# Fitting a minibinder to a GrpB family protein

The site on this GrpB family protein from Mesotoga poses a problem of mixed chemistry. Aromatic and aliphatic side chains lie beside acids, bases and exposed loop backbone, so a binder has to cover oily surface without stranding polar groups. Our starting point is a 79-residue minibinder that meets the site with its strands, loops and second helix.

Target sequence: MRGKPVIVEEYSTAWPRLFKEEAERISASLNELQKTIEHIGSTAVPGLQAKPVIDIMIGVSSLEQADSCVPSIERTGYLYSPEHEDSMPERRYFERSGSEIYYHVHMVVFGSKFWKEHIFFRNYLR

Starting binder: MSEYPVKLFETAEEMVEEFPSSPGEKDFASREEDGKVVYFAYSYSNGEFKEYKATHDPEVDSSPEEIRERLEEALEALR

All structures and binding effects here are model predictions, not experimental findings. Each variant is built from, and compared with, the best design so far, called the parent. Every change is to the binder.

## The sheet and its loops

The first variant changes glutamate 25 to asparagine and phenylalanine 40 to proline. Glu25 forms a salt bridge with target Arg91, hydrogen bonds to His106 and rests on Met88 and Phe114; Phe40 covers target Leu48 and Leu125. Predicted affinity declines from the parent's, and the binder has no reliable placement. Asparagine gives up charge and reach, while proline removes an aromatic ring and a strand's backbone NH, so either could be responsible.

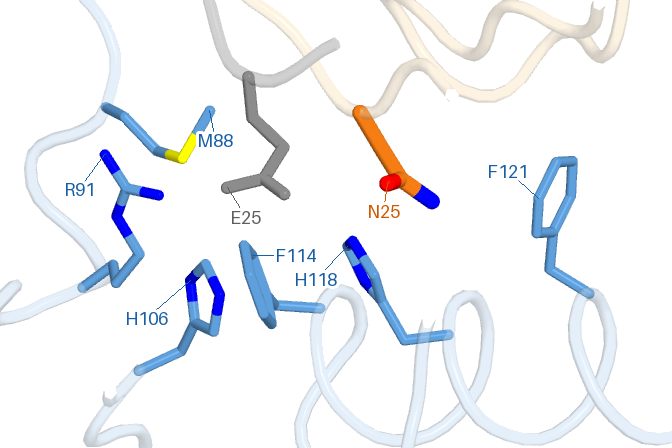
Glutamate 25 to asparagine near target Met88, Arg91, His106 and Phe114, with the old side chain gray, the new one orange and target residues blue. Only one of the repeated predictions is pictured each time, with dashes for its possible hydrogen bonds; only those that persist from model to model count as bonds in the text.

Next come serine 22 to lysine, glutamate 51 to lysine and alanine 77 to glutamate. Glu51 lies against target Phe121, Ala77 grazes target Met1, and Ser22 has no lasting contact. Following these changes, the binder is expected to bind more tightly, and this variant becomes the parent. Only binder Lys51 engages the target, through a salt bridge with Glu117. Offering a base to that acid is a plausible source of the gain, though the change is not tested alone.

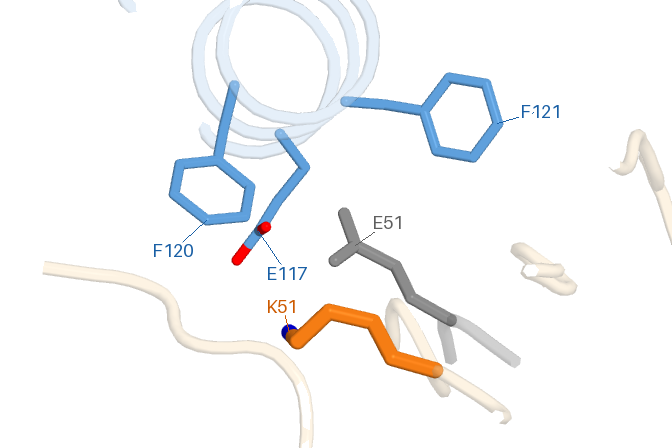
Glutamate 51 to lysine, with target Glu117, Phe120 and Phe121.

Valine 37, away from the interface, now goes to proline, and phenylalanine 49, which sits on target Glu117 and His118, to methionine. Relative to the parent, the pair makes the predicted interaction stronger, and both are carried forward. Met49 reaches target Phe121 as well, while Pro37 makes no contact. Binder Tyr44 gains contact with Glu117, and binder Asn46 loses its backbone hydrogen bond to target Ser87. A flexible side chain may follow this helical surface better than a rigid ring, although the proline could also contribute.

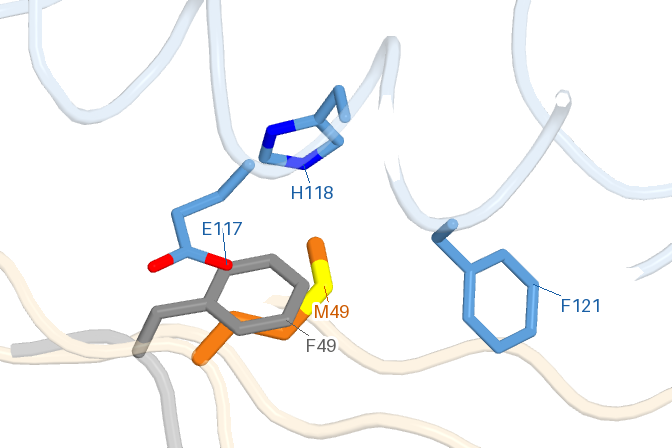
Phenylalanine 49 to methionine, with target Glu117, His118 and Phe121.

Another variant combines arginine 31 to lysine, serine 43 to glutamate and methionine 49 to phenylalanine. Arg31 lies along target Leu48 and hydrogen bonds to the backbone of Leu125; Met49 makes the contacts just described, and Ser43 makes none. As a result, much of the predicted affinity is lost, along with any dependable docking. Earlier designs accommodate Phe49, so its return is unlikely to be the whole explanation.

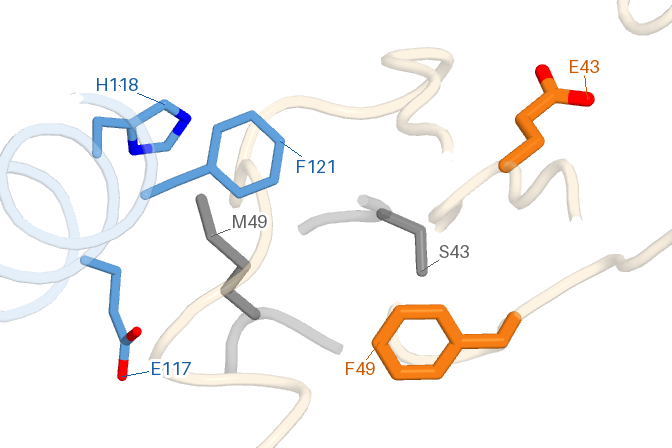
Methionine 49 to phenylalanine and serine 43 to glutamate, overlaid on the parent's pose near target Glu117, His118 and Phe121.

Arginine 31 to phenylalanine, again with methionine 49 to phenylalanine, alters the same contacts around target Leu48 and His118. With these in place, the modelled binder falls far short of the parent and finds no settled position. A phenyl ring could cover leucine but cannot donate arginine's hydrogen bond, which may be part of the cost.

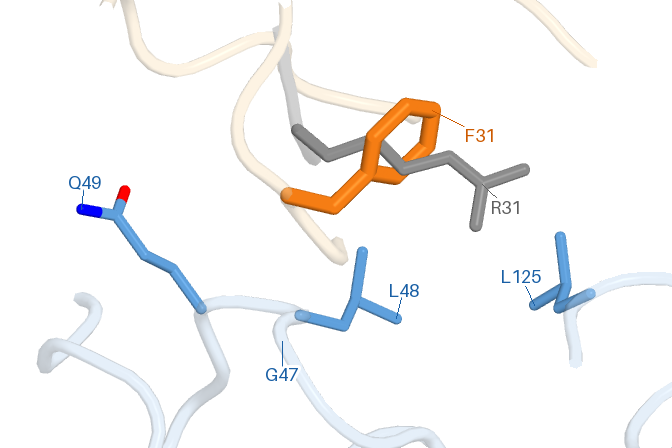
Arginine 31 to phenylalanine, with target Gly47, Leu48, Gln49 and Leu125.

Methionine 49 to isoleucine changes the residue spanning target Glu117, His118 and Phe121. It comes with arginine 68 to lysine, where the parent has no steady contact. Predicted affinity drops steeply, and the binding mode becomes uncertain. Isoleucine is hydrophobic too, but it is shorter and branches near the backbone, so it may fit poorly.

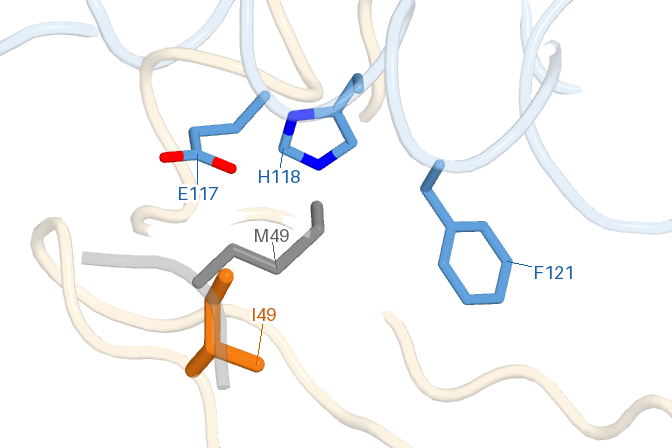
Methionine 49 to isoleucine, overlaid on the parent's pose beside target Glu117, His118 and Phe121.

Glutamate 25 to tyrosine is paired with arginine 31 to lysine. In this parent, Glu25 touches and hydrogen bonds to target His118, near the like-charged Asp55, while Arg31 holds target Leu48 and Leu125. The binder is predicted to bind less tightly. Tyr25 leaves His118, hydrogen bonds to target Lys51, Asp55 and His104, and leans on Asp55, Tyr93 and His106. Lys31 keeps Leu48 but loses the bond to Leu125. The new contacts apparently do not repay those surrendered.

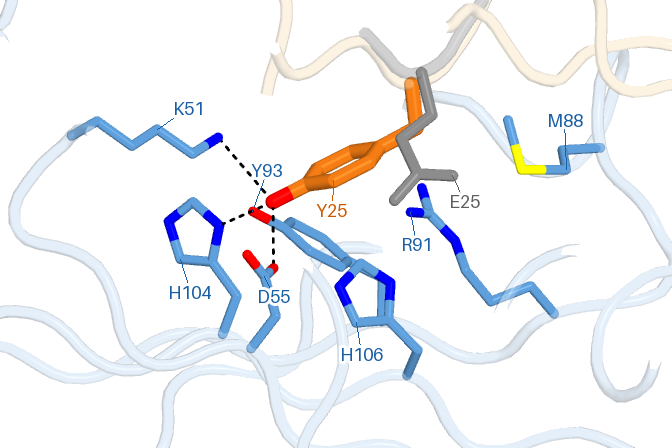
Glutamate 25 to tyrosine, with target Lys51, Asp55, Tyr93, His104 and His106.

The next changes are serine 30 to leucine, methionine 49 to glutamate and arginine 79 to histidine. Ser30 hydrogen bonds to target Gln49 through both backbone and side chain, Met49 lies on the target helix, and Arg79 pairs with target Glu95. Together they make the computed interaction much weaker, and the binder shifts. Leu30 touches Gln49 but keeps only the backbone bond, His79 loses contact, and Glu49 presses against target Glu117. Repulsion between those acids is a likely contributor.

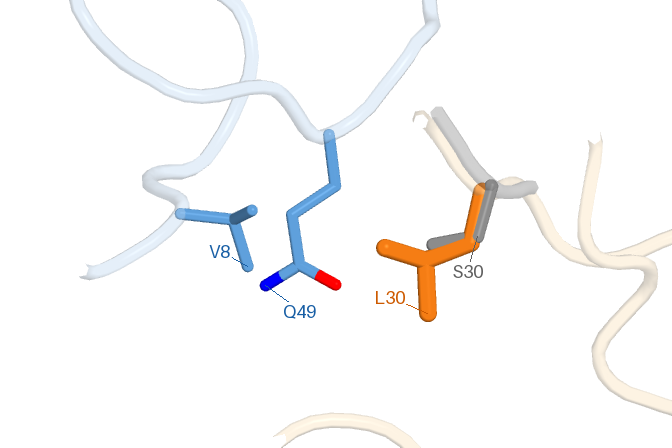
Serine 30 to leucine, with target Val8 and Gln49.

## The second helix and the first strand

In the helix, one variant changes arginine 68 to tyrosine, glutamate 73 to lysine and glutamate 76 to methionine. Only Glu76 has steady contacts, lying along target Lys4, Pro5 and Val6 and hydrogen bonding to the Val6 backbone. A large loss of affinity is predicted, with no clear bound arrangement. Methionine cannot replace that polar bond, though the other changes may share the blame.

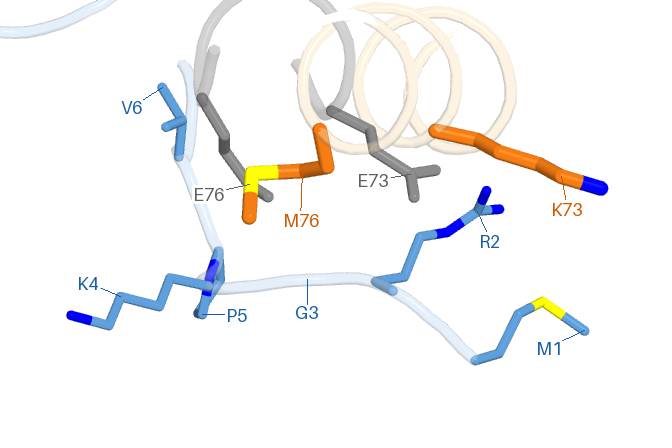
Glutamate 76 to methionine and glutamate 73 to lysine, overlaid on the parent's pose near target residues Met1 through Val6.

Aspartate 27 to threonine arrives with glutamate 73 to serine and arginine 79 to glutamine. Asp27 hydrogen bonds to both the side chain and backbone of target Ser42, close to Asp55. Arg79 pairs with target Glu95, and Glu73 is free. In the model, this binder greatly underperforms the parent and cannot be placed with confidence. Two charged contact residues go at once, so the cause is ambiguous.

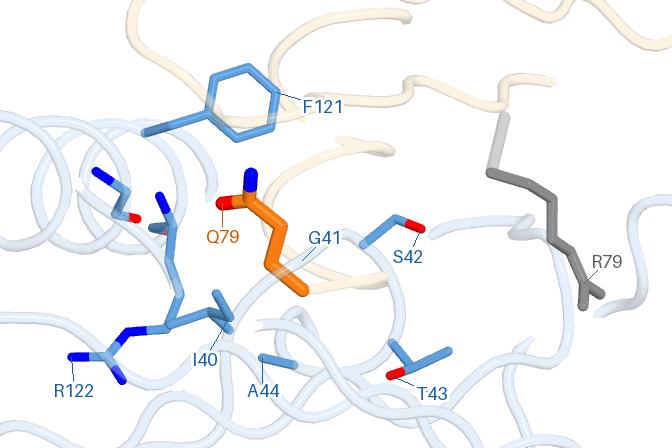
Arginine 79 to glutamine, overlaid on the parent's pose, with target Ser42, His118, Phe121 and Arg122.

Aspartate 27 to threonine appears again, altering the same bonds to Ser42, now with asparagine 46 to alanine, a position that only brushes target Ser87. Predicted affinity declines sharply, and the docking is again unresolved. The shared change suggests that Ser42 favors a carboxylate partner over a short hydroxyl side chain, despite the nearby Asp55.

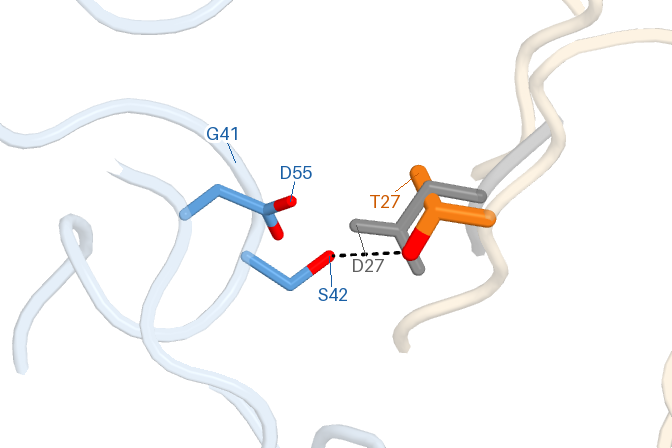
Aspartate 27 to threonine, with target Gly41, Ser42 and Asp55.

Arginine 31 to asparagine shortens the residue that reaches target Leu48 and Leu125, while glutamate 69 to aspartate alters one without a target partner. The binder is expected to bind far less tightly, and no trustworthy complex emerges. Every replacement of Arg31 has accompanied a decline, suggesting that both its length and its hydrogen-bonding tip matter.

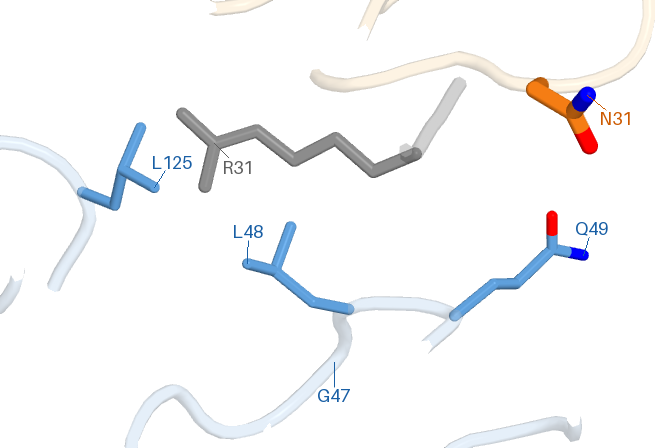
Arginine 31 to asparagine, overlaid on the parent's pose near target Gly47, Leu48, Gln49 and Leu125.

## The third strand

Methionine 49 to valine revisits the contact with target Glu117, His118 and Phe121, alongside arginine 70 to methionine, outside the interface. The predicted interaction is much weaker than the parent's, with no well-defined placement. As with isoleucine, a short, branched side chain may fail to span this patch.

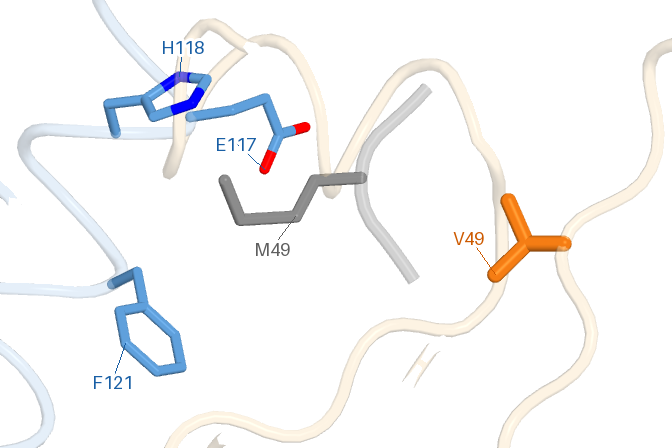
Methionine 49 to valine, overlaid on the parent's pose beside target Glu117, His118 and Phe121.

Tyrosine 42 to methionine, methionine 49 to phenylalanine and lysine 51 to leucine all alter residues touching target Phe121. Tyr42 also hydrogen bonds to His118, which Met49 touches too, and binder Lys51 pairs with Glu117. Computed affinity is lost by a wide margin. All three replacements still meet Phe121, and Leu51 adds target Tyr124, but none touches His118 and the salt bridge is gone. Hydrophobic cover alone seems insufficient here.

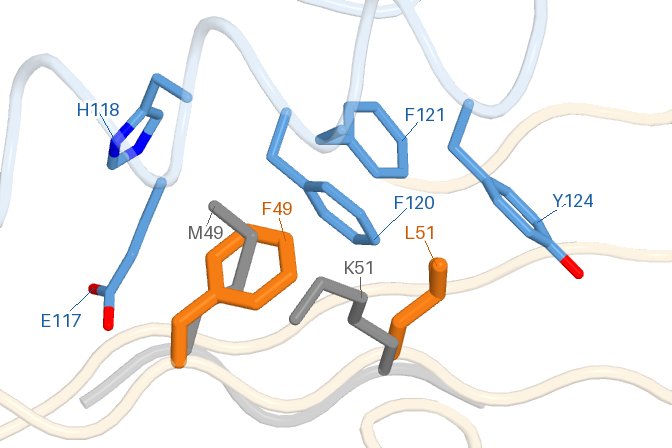
Methionine 49 to phenylalanine and lysine 51 to leucine, with target Glu117, His118, Phe120, Phe121 and Tyr124.

## The rim and outer loops

Arginine 68, without a steady partner, changes to phenylalanine, and arginine 79, paired with target Glu95, to methionine. In the prediction, this variant outbinds the parent and so replaces it. Phe68 settles against target Val8 and Gln49, while Met79 makes no contact. Binder Phe28 and Phe40 gain contacts with target Lys51 and Leu48, respectively, although binder Ser30 and Glu72 each lose a hydrogen bond. Added nonpolar contact may explain the gain, and the Glu95 salt bridge appears dispensable.

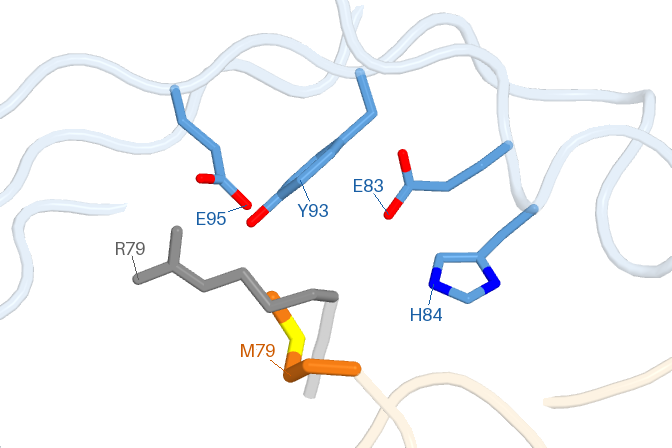
Arginine 79 to methionine, with target Glu83, His84, Tyr93 and Glu95.

At the binder's N-terminus, methionine 1 changes to valine and serine 2 to tryptophan; neither old residue holds on to the target. Predicted affinity falls far below the parent's, and the binder's position becomes doubtful. The contacts do not explain this result.

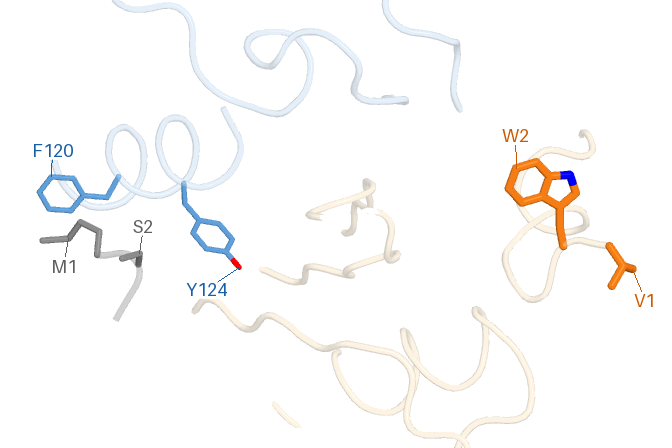
Serine 2 to tryptophan and methionine 1 to valine, overlaid on the parent's pose near target Phe120 and Tyr124.

Leucine 8 to glutamate is combined with two reversions, phenylalanine 68 to arginine and methionine 79 to arginine. Of the old residues, only Phe68 touches the target, at Val8 and Gln49. Tighter binding is predicted, making this the new parent. Arg68 keeps Val8, Arg79 meets target Met1, and Glu8 touches nothing. Binder Asp27 gains a salt bridge with target Lys51, Ser30 recovers its bond to Gln49, and binder Tyr4 reaches target Lys116. Only Glu8 distinguishes this sequence from the earlier parent with both arginines, so its benefit is presumably indirect.

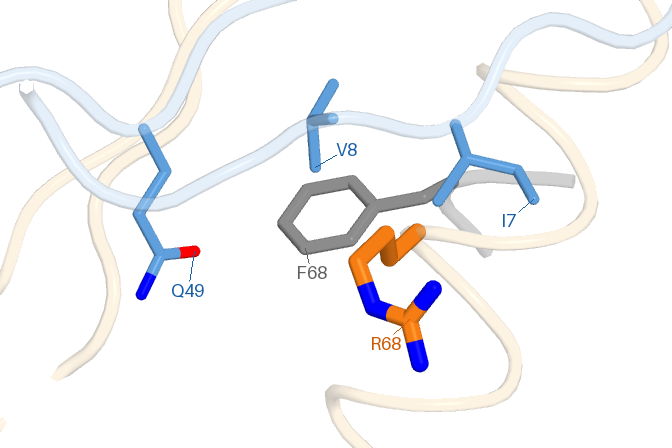
Phenylalanine 68 to arginine, with target Ile7, Val8 and Gln49.

Lysine 7 to glutamate and histidine 56 to tyrosine alter loop residues with no lasting target contact. The modelled interaction is neither clearly stronger nor weaker, and the parent stays. Both replacements remain clear of the target, which probably explains the indifference.

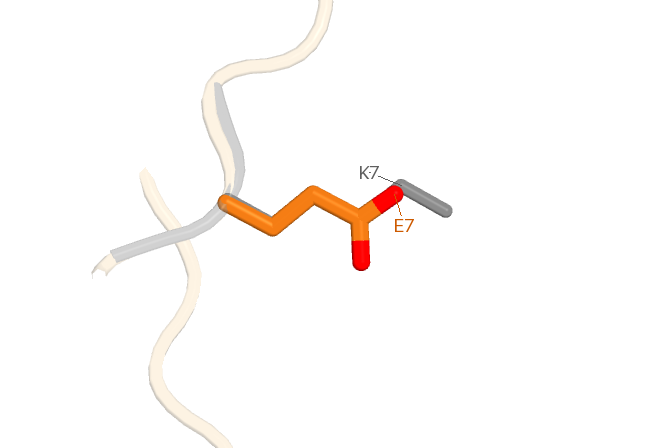
Lysine 7 to glutamate, with no target residue near enough to draw.

Lysine 7 to glutamate is also tried with proline 20 to alanine, another position off the interface. Predicted affinity is essentially neither gained nor lost, so the parent is retained. Neither new residue finds a partner, and the charge at binder position 7 seems to matter little.

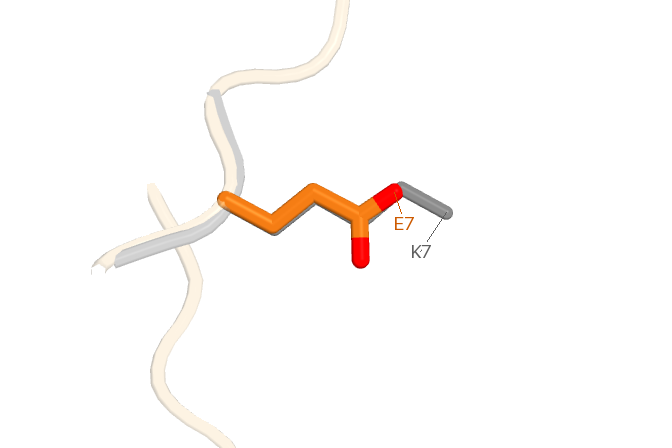
Lysine 7 to glutamate in this variant, again without a nearby target residue.

## The interface as a whole

The best design carries leucine 8 to glutamate, serine 22 to lysine, valine 37 to proline, phenylalanine 49 to methionine, glutamate 51 to lysine and alanine 77 to glutamate. It is predicted to bind far better than the start, with a confidently modelled interface.

Final binder: MSEYPVKEFETAEEMVEEFPSKPGEKDFASREEDGKPVYFAYSYSNGEMKKYKATHDPEVDSSPEEIRERLEEALEELR

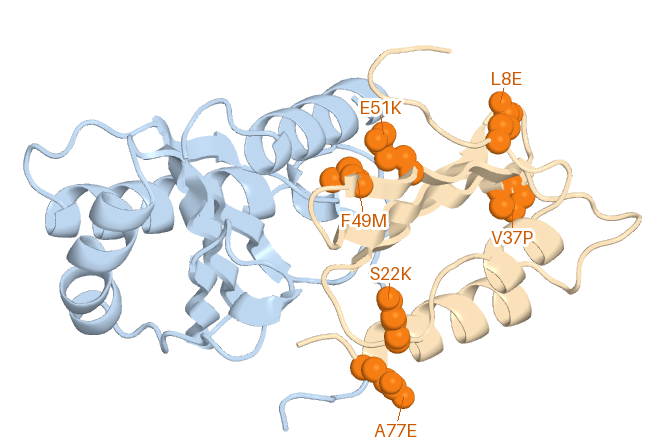
The final complex, with the target pale blue, the binder pale orange and side chains that differ from the start as orange spheres.

Against the target helix bearing Glu117, His118 and Phe121, the predictions favor hydrophobic cover with well-placed polar groups: long, flexible methionine at binder position 49, lysine at 51 to pair with Glu117, and tyrosines at 4, 42 and 44. Binder Glu25 adds a hydrogen bond to His118.

Along the binder's first strand, they favor aspartate at 27 for target Ser42 and Lys51, serine at 30 for Gln49, and arginine at 31 for Leu48 and the Leu125 backbone. Binder Phe40 covers the same leucines, while Glu72 and Glu76 lie along the target's N-terminal segment. Positions 68 and 79 allow some latitude.

The predictions argue against acidic or short, branched residues at binder position 49, replacing Asp27 or Arg31, and trading polar contacts for hydrophobic bulk. Because every variant combines changes, these preferences remain inferences, strongest where several variants agree.